Interviewer: Let's start with the two sequences. The target is a globin from Streptomyces, possibly one domain of a longer protein: MGRTQNATEDVSADGRDSRPVDVETMRATVRRLLSASAPPEAAELETLTQLLRGHIAVLIPEVQAAADAMPEDDIPRYCALACIGEAHRKVGIDAGPGLPNQLAHARRLARVVNALVDHHESLG
The binder is a nanobody of 126 residues, and this is its starting sequence: DVQLVESGGGLVQAGGSLRLSCAASGFLLDDYPMYWGRQAPGKGREWVSGIHPEIGFSAYASSVKGRFTISRDNAKNTLYLQMNNLKPEDTALYYCVKVRRGSSRPPGSGDRNYYWGQGTQVTVSS

Co-folded model of the target and the binder:
């Protein structure tokens, strides 16, 4: 068995044409939780929650770097930094027992991912 | 489809107040980071204030902090800027600004990632 199922899917010869963040995948994860008519079952919900945590972990340093490159008194910079702080706080909160609490937590993480992607796309 | 229509500008004496409105259509204000920007005569655009949908956070340029207040009314899908203690340097064309999604440009594209409204003129006489 291949110990890595990774396949470096982005094999572009020129790295400048590759995005460092896969926005489409992240937005798709968000839509599964915020737009789908049927809520996920417990096993899928756990998988989605881990995907969202991974998306947040990827996004925070990217948004931070973009914000750090902006002028000190830049308003989108302040909003992006505040969003990062909220992301850290929400990732650190336990969901609580039961599927309804777990779903609510996952949806809050999804909204954070959506906001971080907005900052990633708008700042750079 | 997306429209941002600013209003409430006008001529006011220094020390006066105005309230700007931005009627949004084609999207829900509560789904996006929203901003006010302005452009003074002969100068570049500058950010004035921003409001974040997820955290209730509002940010202000140092030049307006304590004098301006950004807010929104989601039922009316309208963004506001309350401007108090106006100064001649606040004279500018004021814009409502929305984050654009789905940009095909590489990261670092700057202001091209925003929708700017038509603007409303604020003129503060000394």
């Amino acid at each position: 068995m291949g110990r890595t199922q990774n396949a470096t899917e982005d094999v572009s010869a020129d790295g400048r044409d590759s995005r460092p963040v896969d926005v489409e995948t992240m937005r798709a994860t968000v839509r599964r939780l915020l737009s789908a008519s049927a809520p996920p079952e417990a096993a899928e919900l756990e998988t989605l929650t881990q995907l969202l945590r991974g998306h947040i972990a990827v996004l925070i340093p990217e948004v931070q770097a973009a914000a750090d490159a902006m002028p000190e008194d830049d308003i989108p910079r302040y909003c992006a930094l505040a969003c990062i702080g909220e992301a850290h706080r929400k990732v650190g909160i336990d969901a609580g027992p039961g599927l309804p609490n777990q779903l609510a937590h996952a949806r809050r993480l999804a909204r954070v991912v959506n906001a971080l992607v907005d900052h990633h796309e708008s700042l750079g | 489809d997306v429209q941002l229509v600013e209003s409430g500008g006008g001529l006011v004496q220094a020390g006066g107040s105005l309230r700007l409105s931005c009627a949004a259509s084609g999207f829900l204000l509560d789904d996006y980071p929203m901003y006010w920007g302005r452009q003074a005569p002969g100068k570049g655009r500058e950010w004035v204030s921003g409001i974040h949908p997820e955290i209730g956070f509002s940010a202000y340029a140092s030049s307006v902090k304590g004098r301006f207040t950004i807010s929104r009314d989601n039922a009316k899908n309208t963004l506001y800027l309350q401007m108090n203690n106006l100064k001649p340097e606040d004279t500018a064309l004021y814009y409502c600004v929305k984050v654009r999604r789905g940009s095909s440009r590489p990261p670092g594209s700057g202001d091209r990632n925003y929708y700017w409204g038509q603007g409303t003129q604020v003129t503060v006489s000394s």
Numbers simply count along each chain as shown. Where on the target does the binder sit?

Designer: Mostly on helices. One part of the site is largely nonpolar: the target's I75, P76, Y78, C79, A82 and C83. Beside it lies a charged stretch with E86, K90, R108 and R111, and further along come N114, A115, D118, H119 and S122. In the starting design, Y35 in CDR1, W47 in the framework and F57 and A59 in CDR2 cover the nonpolar part. CDR3 reaches D118 and S122 through V99, R101, N113 and Y114. Both the structures and the rankings are a prediction model's opinion of the interface; nothing here is measured in a lab.

Interviewer: The first variant combines D31T and Y35T in CDR1 with P107F in CDR3. How does it fare against the starting design, our first baseline?

Designer: It is predicted to bind far worse, so the baseline stays as it is. In the baseline, Y35 rests against the target's I75, P76 and C79, D31 only grazes D118, and P107 has no lasting contact. The model finds no trustworthy placement for the variant, so its new contacts can't be read. Threonine is smaller than tyrosine and has no aromatic ring, which may cost contact with the nonpolar patch, but three substitutions came together and none can be singled out.

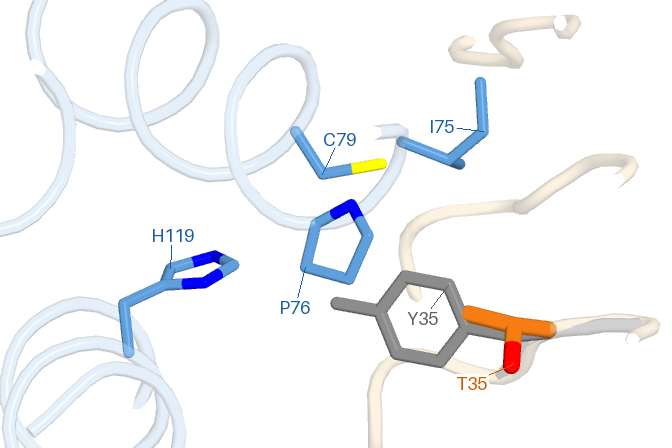
Y35T beside the target's I75, P76, C79 and H119, with the old side chain in gray, the new one in orange and the target's residues in blue. Dashes in these pictures mark polar contacts in a single prediction; some don't hold up in repeat predictions, and the text doesn't count them.

Interviewer: Next, a single substitution in CDR2: F57R. What happens?

Designer: This variant is predicted to bind much more weakly, and the baseline is unchanged. F57 sits against the target's Y78, C79 and A82. R57 keeps only slight contact with Y78 and A82 and loses C79. The likely reason is that a charged side chain suits this mostly nonpolar patch poorly. The binder's E54 also ends up near the target's E86, two negative charges close together.

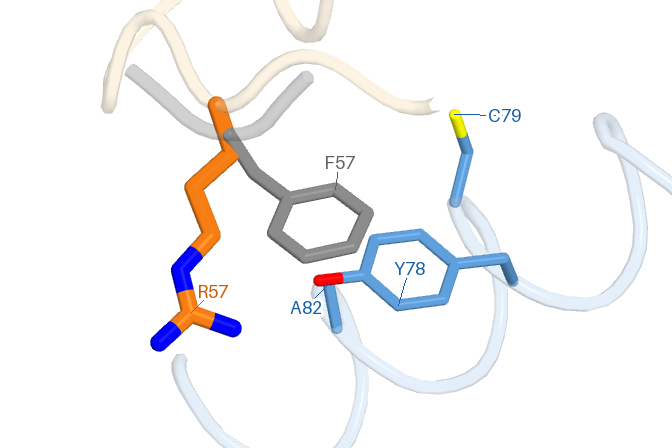
F57R beside the target's Y78, C79 and A82.

Interviewer: The next variant has D30E in CDR1 plus H52I and I55G in CDR2. Better or worse?

Designer: It is predicted to bind better, and all three substitutions enter the baseline. H52 touches the target's C83, while I52 rests on C79 and A82. I55 goes the other way: it contacts A82 and E86, and G55 barely reaches E86. Residue 30 has no lasting contact before or after. A nonpolar isoleucine plausibly suits C79 and A82, but the gain belongs to the set, not to any one member.

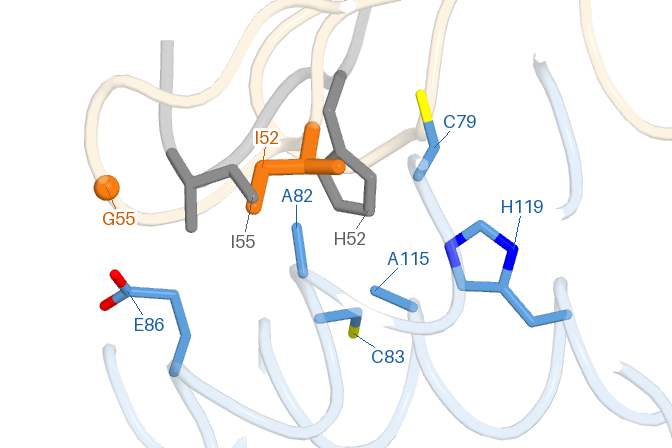
H52I and I55G near the target's C79, A82, C83, E86, A115 and H119.

Interviewer: Then I51V, also in CDR2, on that new baseline?

Designer: No real change: the variant is predicted to bind about as well as the baseline, which stays put. I51 makes only slight contact with the target's C79, and V51 does the same. Both side chains are nonpolar and differ little in size, which probably explains the result.

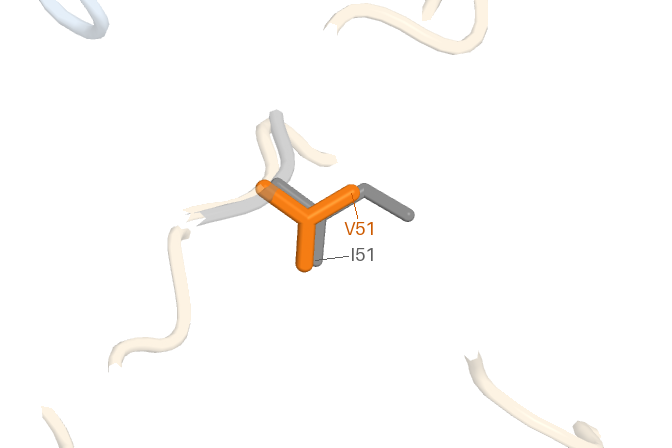
I51V in CDR2, with no target residue close enough to be drawn.

Interviewer: R105Q moves us to CDR3. What does the arginine do there, and does the swap matter?

Designer: The swap hardly matters by prediction: binding is expected to be about the same, and R105 stays in the baseline. Its side chain hydrogen-bonds to the backbone of the target's E121 and lies against that residue. Q105 has no lasting contact at all. Since losing the whole contact leaves the ranking level, it seems to contribute little.

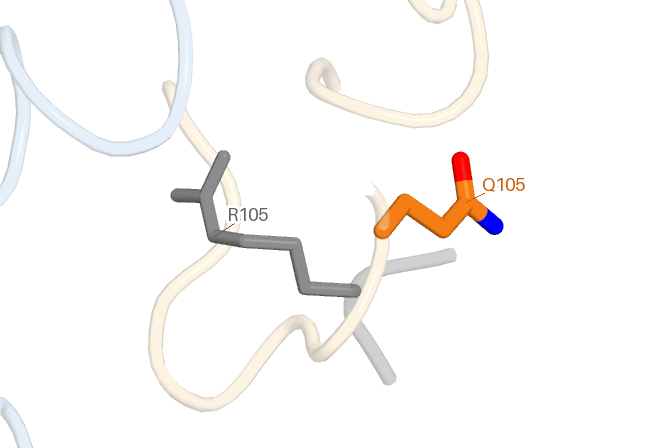
R105Q in CDR3, with no target residue close enough to be drawn.

Interviewer: Now a pair: I52T in CDR2 and V99P in CDR3.

Designer: Together they are predicted to bind worse, and neither is kept. I52 contacts the target's C79 and A82; T52 has no lasting contact. V99 touches D118 and S122, and P99 keeps only D118. Threonine is more polar than isoleucine, a plausible handicap beside C79 and A82, though the pair doesn't show how much each substitution costs. E54 again lands near the target's E86, like charge facing like charge.

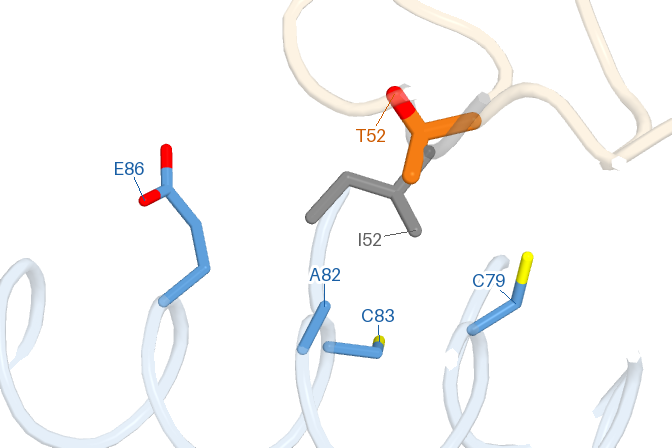
I52T near the target's C79, A82, C83 and E86.

Interviewer: The next variant makes three substitutions: D31N in CDR1, G50R in CDR2 and Y114F in CDR3. The last one only removes a hydroxyl. How does the set do?

Designer: The set is predicted to bind far more weakly, so the baseline holds. Before the change, Y114 lies against the target's S122 and hydrogen-bonds to it, D31 brushes R111 and D118, and G50 brushes I75 and C79. Afterwards the model can't place the binder with confidence. Phenylalanine can't make the hydroxyl's hydrogen bond, and arginine is far larger than glycine; either could hurt, and this variant can't separate them.

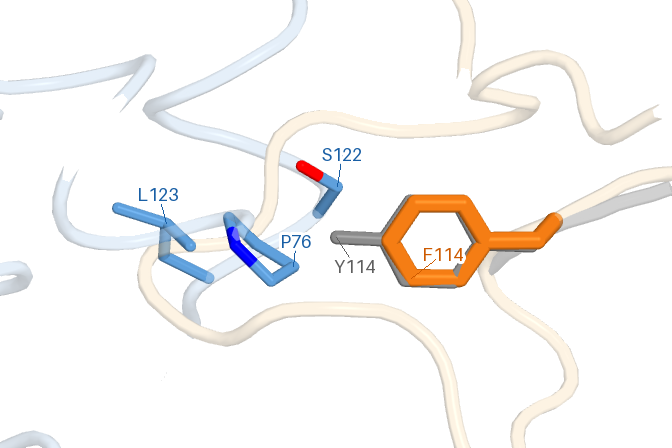
Y114F beside the target's P76, S122 and L123.

Interviewer: Back to position 105, this time with proline: R105P.

Designer: Again the prediction is level with the baseline, and the arginine remains. As with glutamine, the hydrogen bond to the backbone of the target's E121 disappears and P105 makes no lasting contact. Two quite different replacements now leave predicted binding roughly where it was, which suggests that the E121 contact is dispensable.

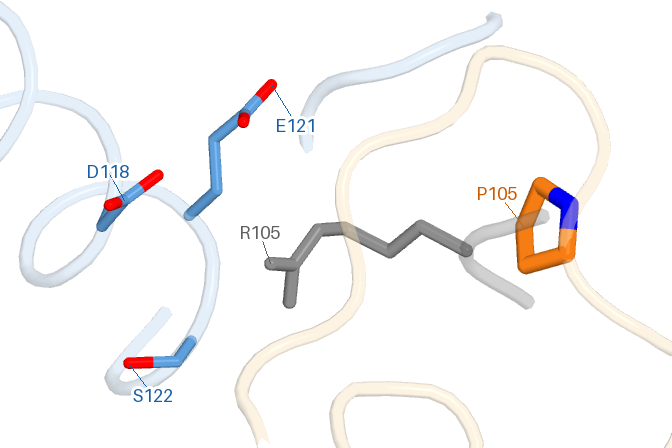
R105P near the target's D118, E121 and S122.

Interviewer: Two CDR1 substitutions next, D31E and Y35D. The first keeps the charge; the second introduces one.

Designer: This variant is predicted to bind much worse, and the baseline carries on unchanged. Y35 sits against the target's I75, P76 and C79, while D31 has only slight contact with R111 and D118. No confident placement comes out for the variant, so there are no new contacts to compare. A negative charge in place of an aromatic ring looks poorly matched to that nonpolar surface, but D31E came along too and shares the doubt.

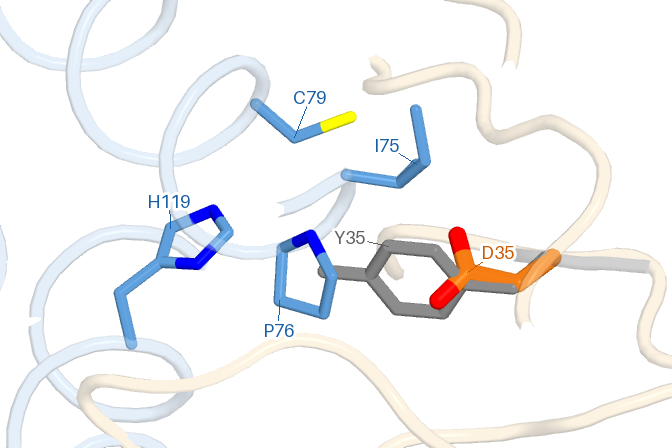
Y35D beside the target's I75, P76, C79 and H119.

Interviewer: What if position 35 stays aromatic? Here is Y35W with P33A in CDR1 and R105K in CDR3.

Designer: Predicted binding is again far weaker, and none of the three is adopted. Y35 has its usual contacts with the target's I75, P76 and C79, P33 rests on D118 and H119, and R105 holds the E121 backbone. The variant gets no reliable placement. Tryptophan is bulkier than tyrosine and may not fit, but alanine also gives P33's neighbours less to touch. The cause stays open.

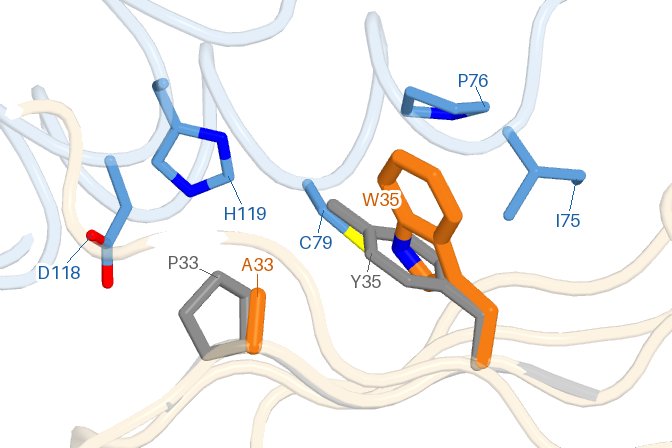
Y35W and P33A near the target's I75, P76, C79, D118 and H119.

Interviewer: G56S is a small substitution in CDR2. Does it register?

Designer: It does: the variant is predicted to bind better, and S56 joins the baseline. The contacts don't say why. Neither G56 nor S56 has a lasting contact with the target, so this gain is best recorded without a mechanism.

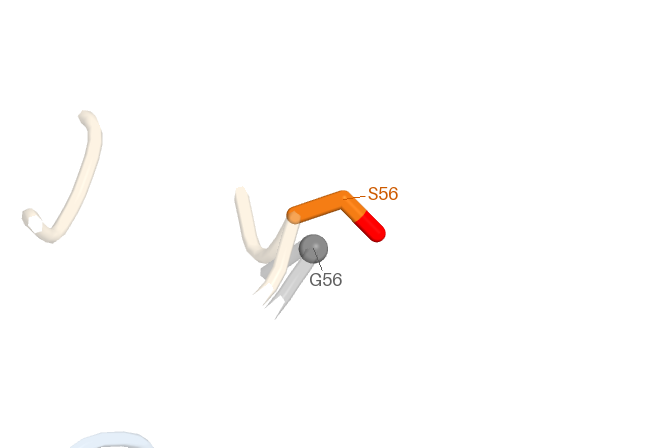
G56S in CDR2, with no target residue close enough to be drawn.

Interviewer: N113L in CDR3, then, alone. Polar out, nonpolar in.

Designer: That variant is predicted to bind far worse, and N113 stays. The asparagine side chain hydrogen-bonds to the backbone of the target's S122 and lies against that residue. L113 still touches S122 but can't make the hydrogen bond, the likeliest reason for the drop. New contacts appear elsewhere, D31 with R111 and P53 with A115, yet they don't rescue the prediction.

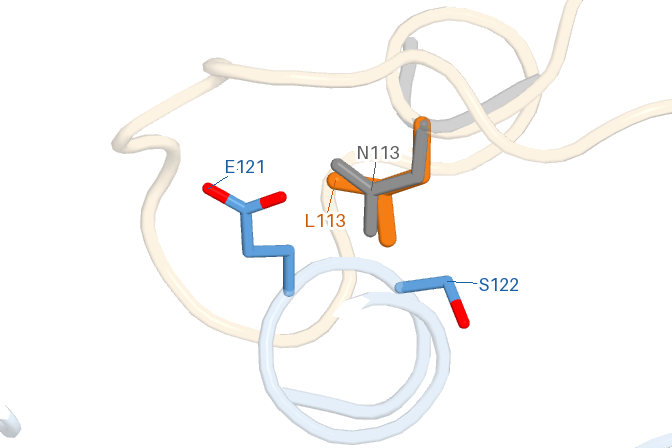
N113L beside the target's E121 and S122.

Interviewer: Now L28T and P33T, both in CDR1.

Designer: The pair is predicted to bind more tightly, and both threonines go into the baseline. P33 touches the target's D118 and H119; T33 touches C79 and H119 and adds a hydrogen bond to H119. Residue 28 has no lasting contact either way. Nearby, E30 now forms a salt bridge with R111, and D31 reaches L34. Opposite charges meeting at R111 may well help, but the two substitutions can't be credited separately.

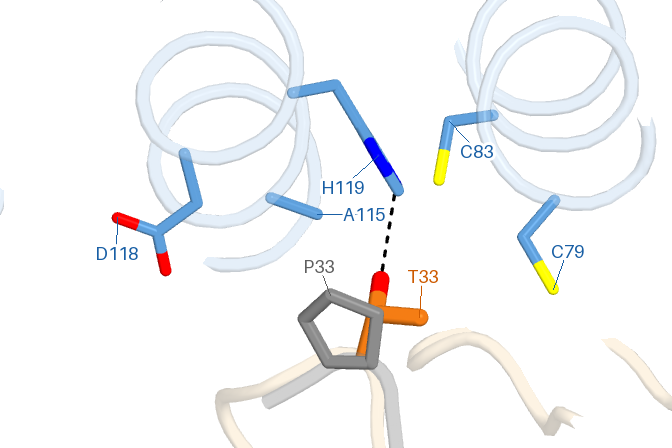
P33T near the target's C79, C83, A115, D118 and H119.

Interviewer: Y32T and Y35L take two tyrosines out of CDR1. What is the effect?

Designer: Predicted binding is worse, so both tyrosines stay. Residue 32 looks the same before and after, with slight contact to the target's N114 and D118. Y35 is where the contacts change: tyrosine rests on I75, P76 and C79, while L35 only grazes I75 and C79. Leucine is nonpolar but smaller and not aromatic, which could explain the thinner contact, though Y32T can't be ruled out as a contributor.

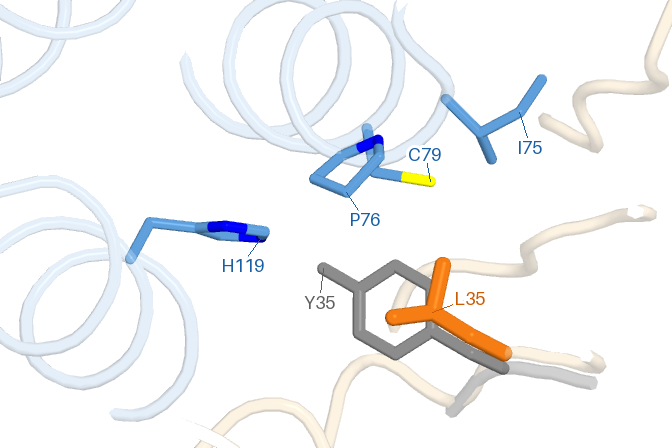
Y35L beside the target's I75, P76, C79 and H119.

Interviewer: Then D31G in CDR1 with I52R in CDR2?

Designer: This one is predicted to bind far more weakly, and the baseline keeps D31 and I52. In that baseline, D31 forms a salt bridge with the target's R111, touches L34, and hydrogen-bonds to N114 through its own backbone. I52 rests on C79, A82 and C83. The variant has no dependable placement. Glycine gives up the charge that pairs with R111, and arginine puts a charge against a mainly nonpolar patch; both are plausible costs, with no way to divide them.

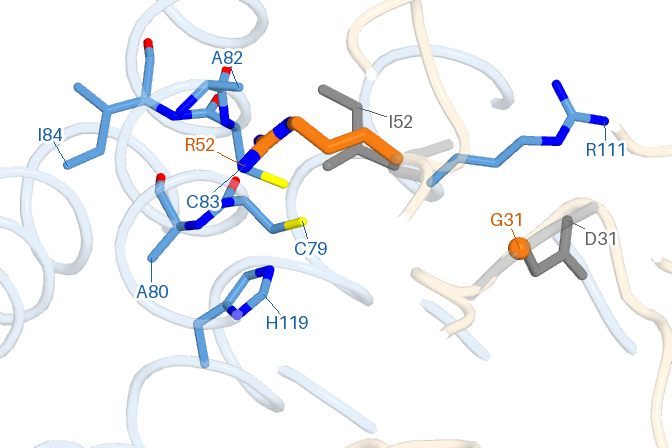
I52R and D31G near the target's C79, A80, A82, C83, I84, R111 and H119.

Interviewer: G50N, on its own this time.

Designer: Alone, it is still predicted to bind much worse, and G50 is retained. The glycine makes only slight contact with the target's I75 and C79, and the model finds no confident placement once asparagine replaces it. The probable issue is size: asparagine adds a side chain where there was none.

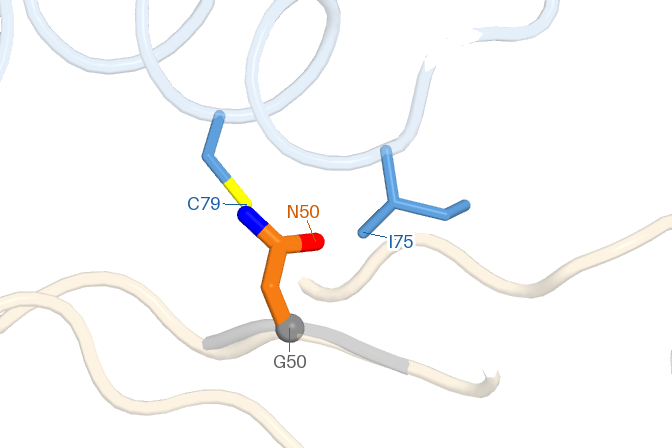
G50N beside the target's I75 and C79.

Interviewer: And T33I, which revisits a threonine now in the baseline?

Designer: It comes out about even with the baseline, so T33 stays. T33 touches the target's C79 and H119 and hydrogen-bonds to H119. I33 keeps H119, swaps C79 for A115, and loses that hydrogen bond. E30 also loses its contact with R111, and E54 its contacts with E86 and R111. The contacts don't explain why so many losses leave the ranking level.

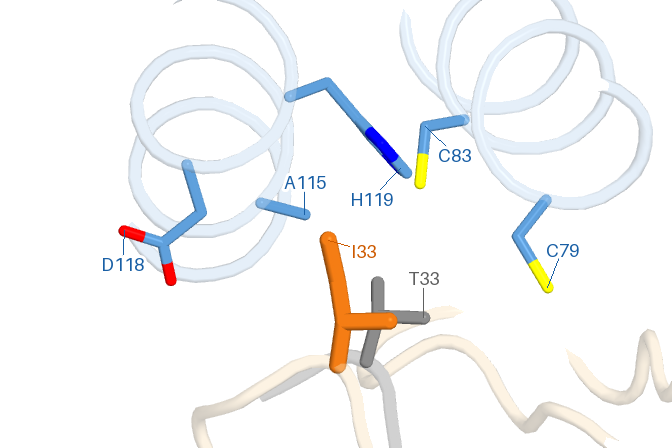
T33I near the target's C79, C83, A115, D118 and H119.

Interviewer: Which design stands at the end?

Designer: The baseline with L28T, D30E, P33T, H52I, I55G and G56S is the best overall, and it is predicted to bind far better than the start. Its full sequence is: DVQLVESGGGLVQAGGSLRLSCAASGFTLEDYTMYWGRQAPGKGREWVSGIIPEGSFSAYASSVKGRFTISRDNAKNTLYLQMNNLKPEDTALYYCVKVRRGSSRPPGSGDRNYYWGQGTQVTVSS

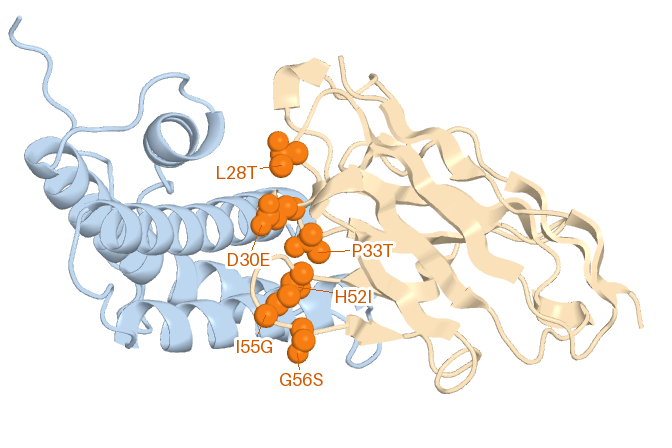
The whole final complex, with the target in pale blue, the binder in pale orange and the side chains that differ from the start as orange spheres.

Interviewer: So what does this target want from a binder?

Designer: The predictions favor nonpolar and aromatic side chains over the target's I75, P76, Y78, C79 and A82. F57 has the clearest support, because arginine alone there is heavily penalized. Y35 looks important too: threonine, aspartate, tryptophan and leucine all appear in losing variants, though always with other substitutions. Isoleucine at 52 arrives in a winning set, while threonine and arginine there appear only in losing ones.

Position 50 is best left as glycine, since asparagine alone is predicted to be very costly. N113 should keep a side chain able to hydrogen-bond to the backbone of S122; leucine's contact isn't enough.

Around K90 and R111, acidic side chains look well matched. In the final model, E30, D31 and E54 all form salt bridges with R111, and E54 also pairs with K90. That is an inference from contacts, as no variant tests any of those charges alone. In CDR3, R101 pairs with D118 but was never varied.

There is also room to move. Position 105 tolerates glutamine or proline, position 51 accepts valine, and position 33 takes threonine or isoleucine about equally well. S56 is favored for reasons the contacts don't reveal. What to avoid, above all, is charge against the nonpolar patch and added bulk at G50.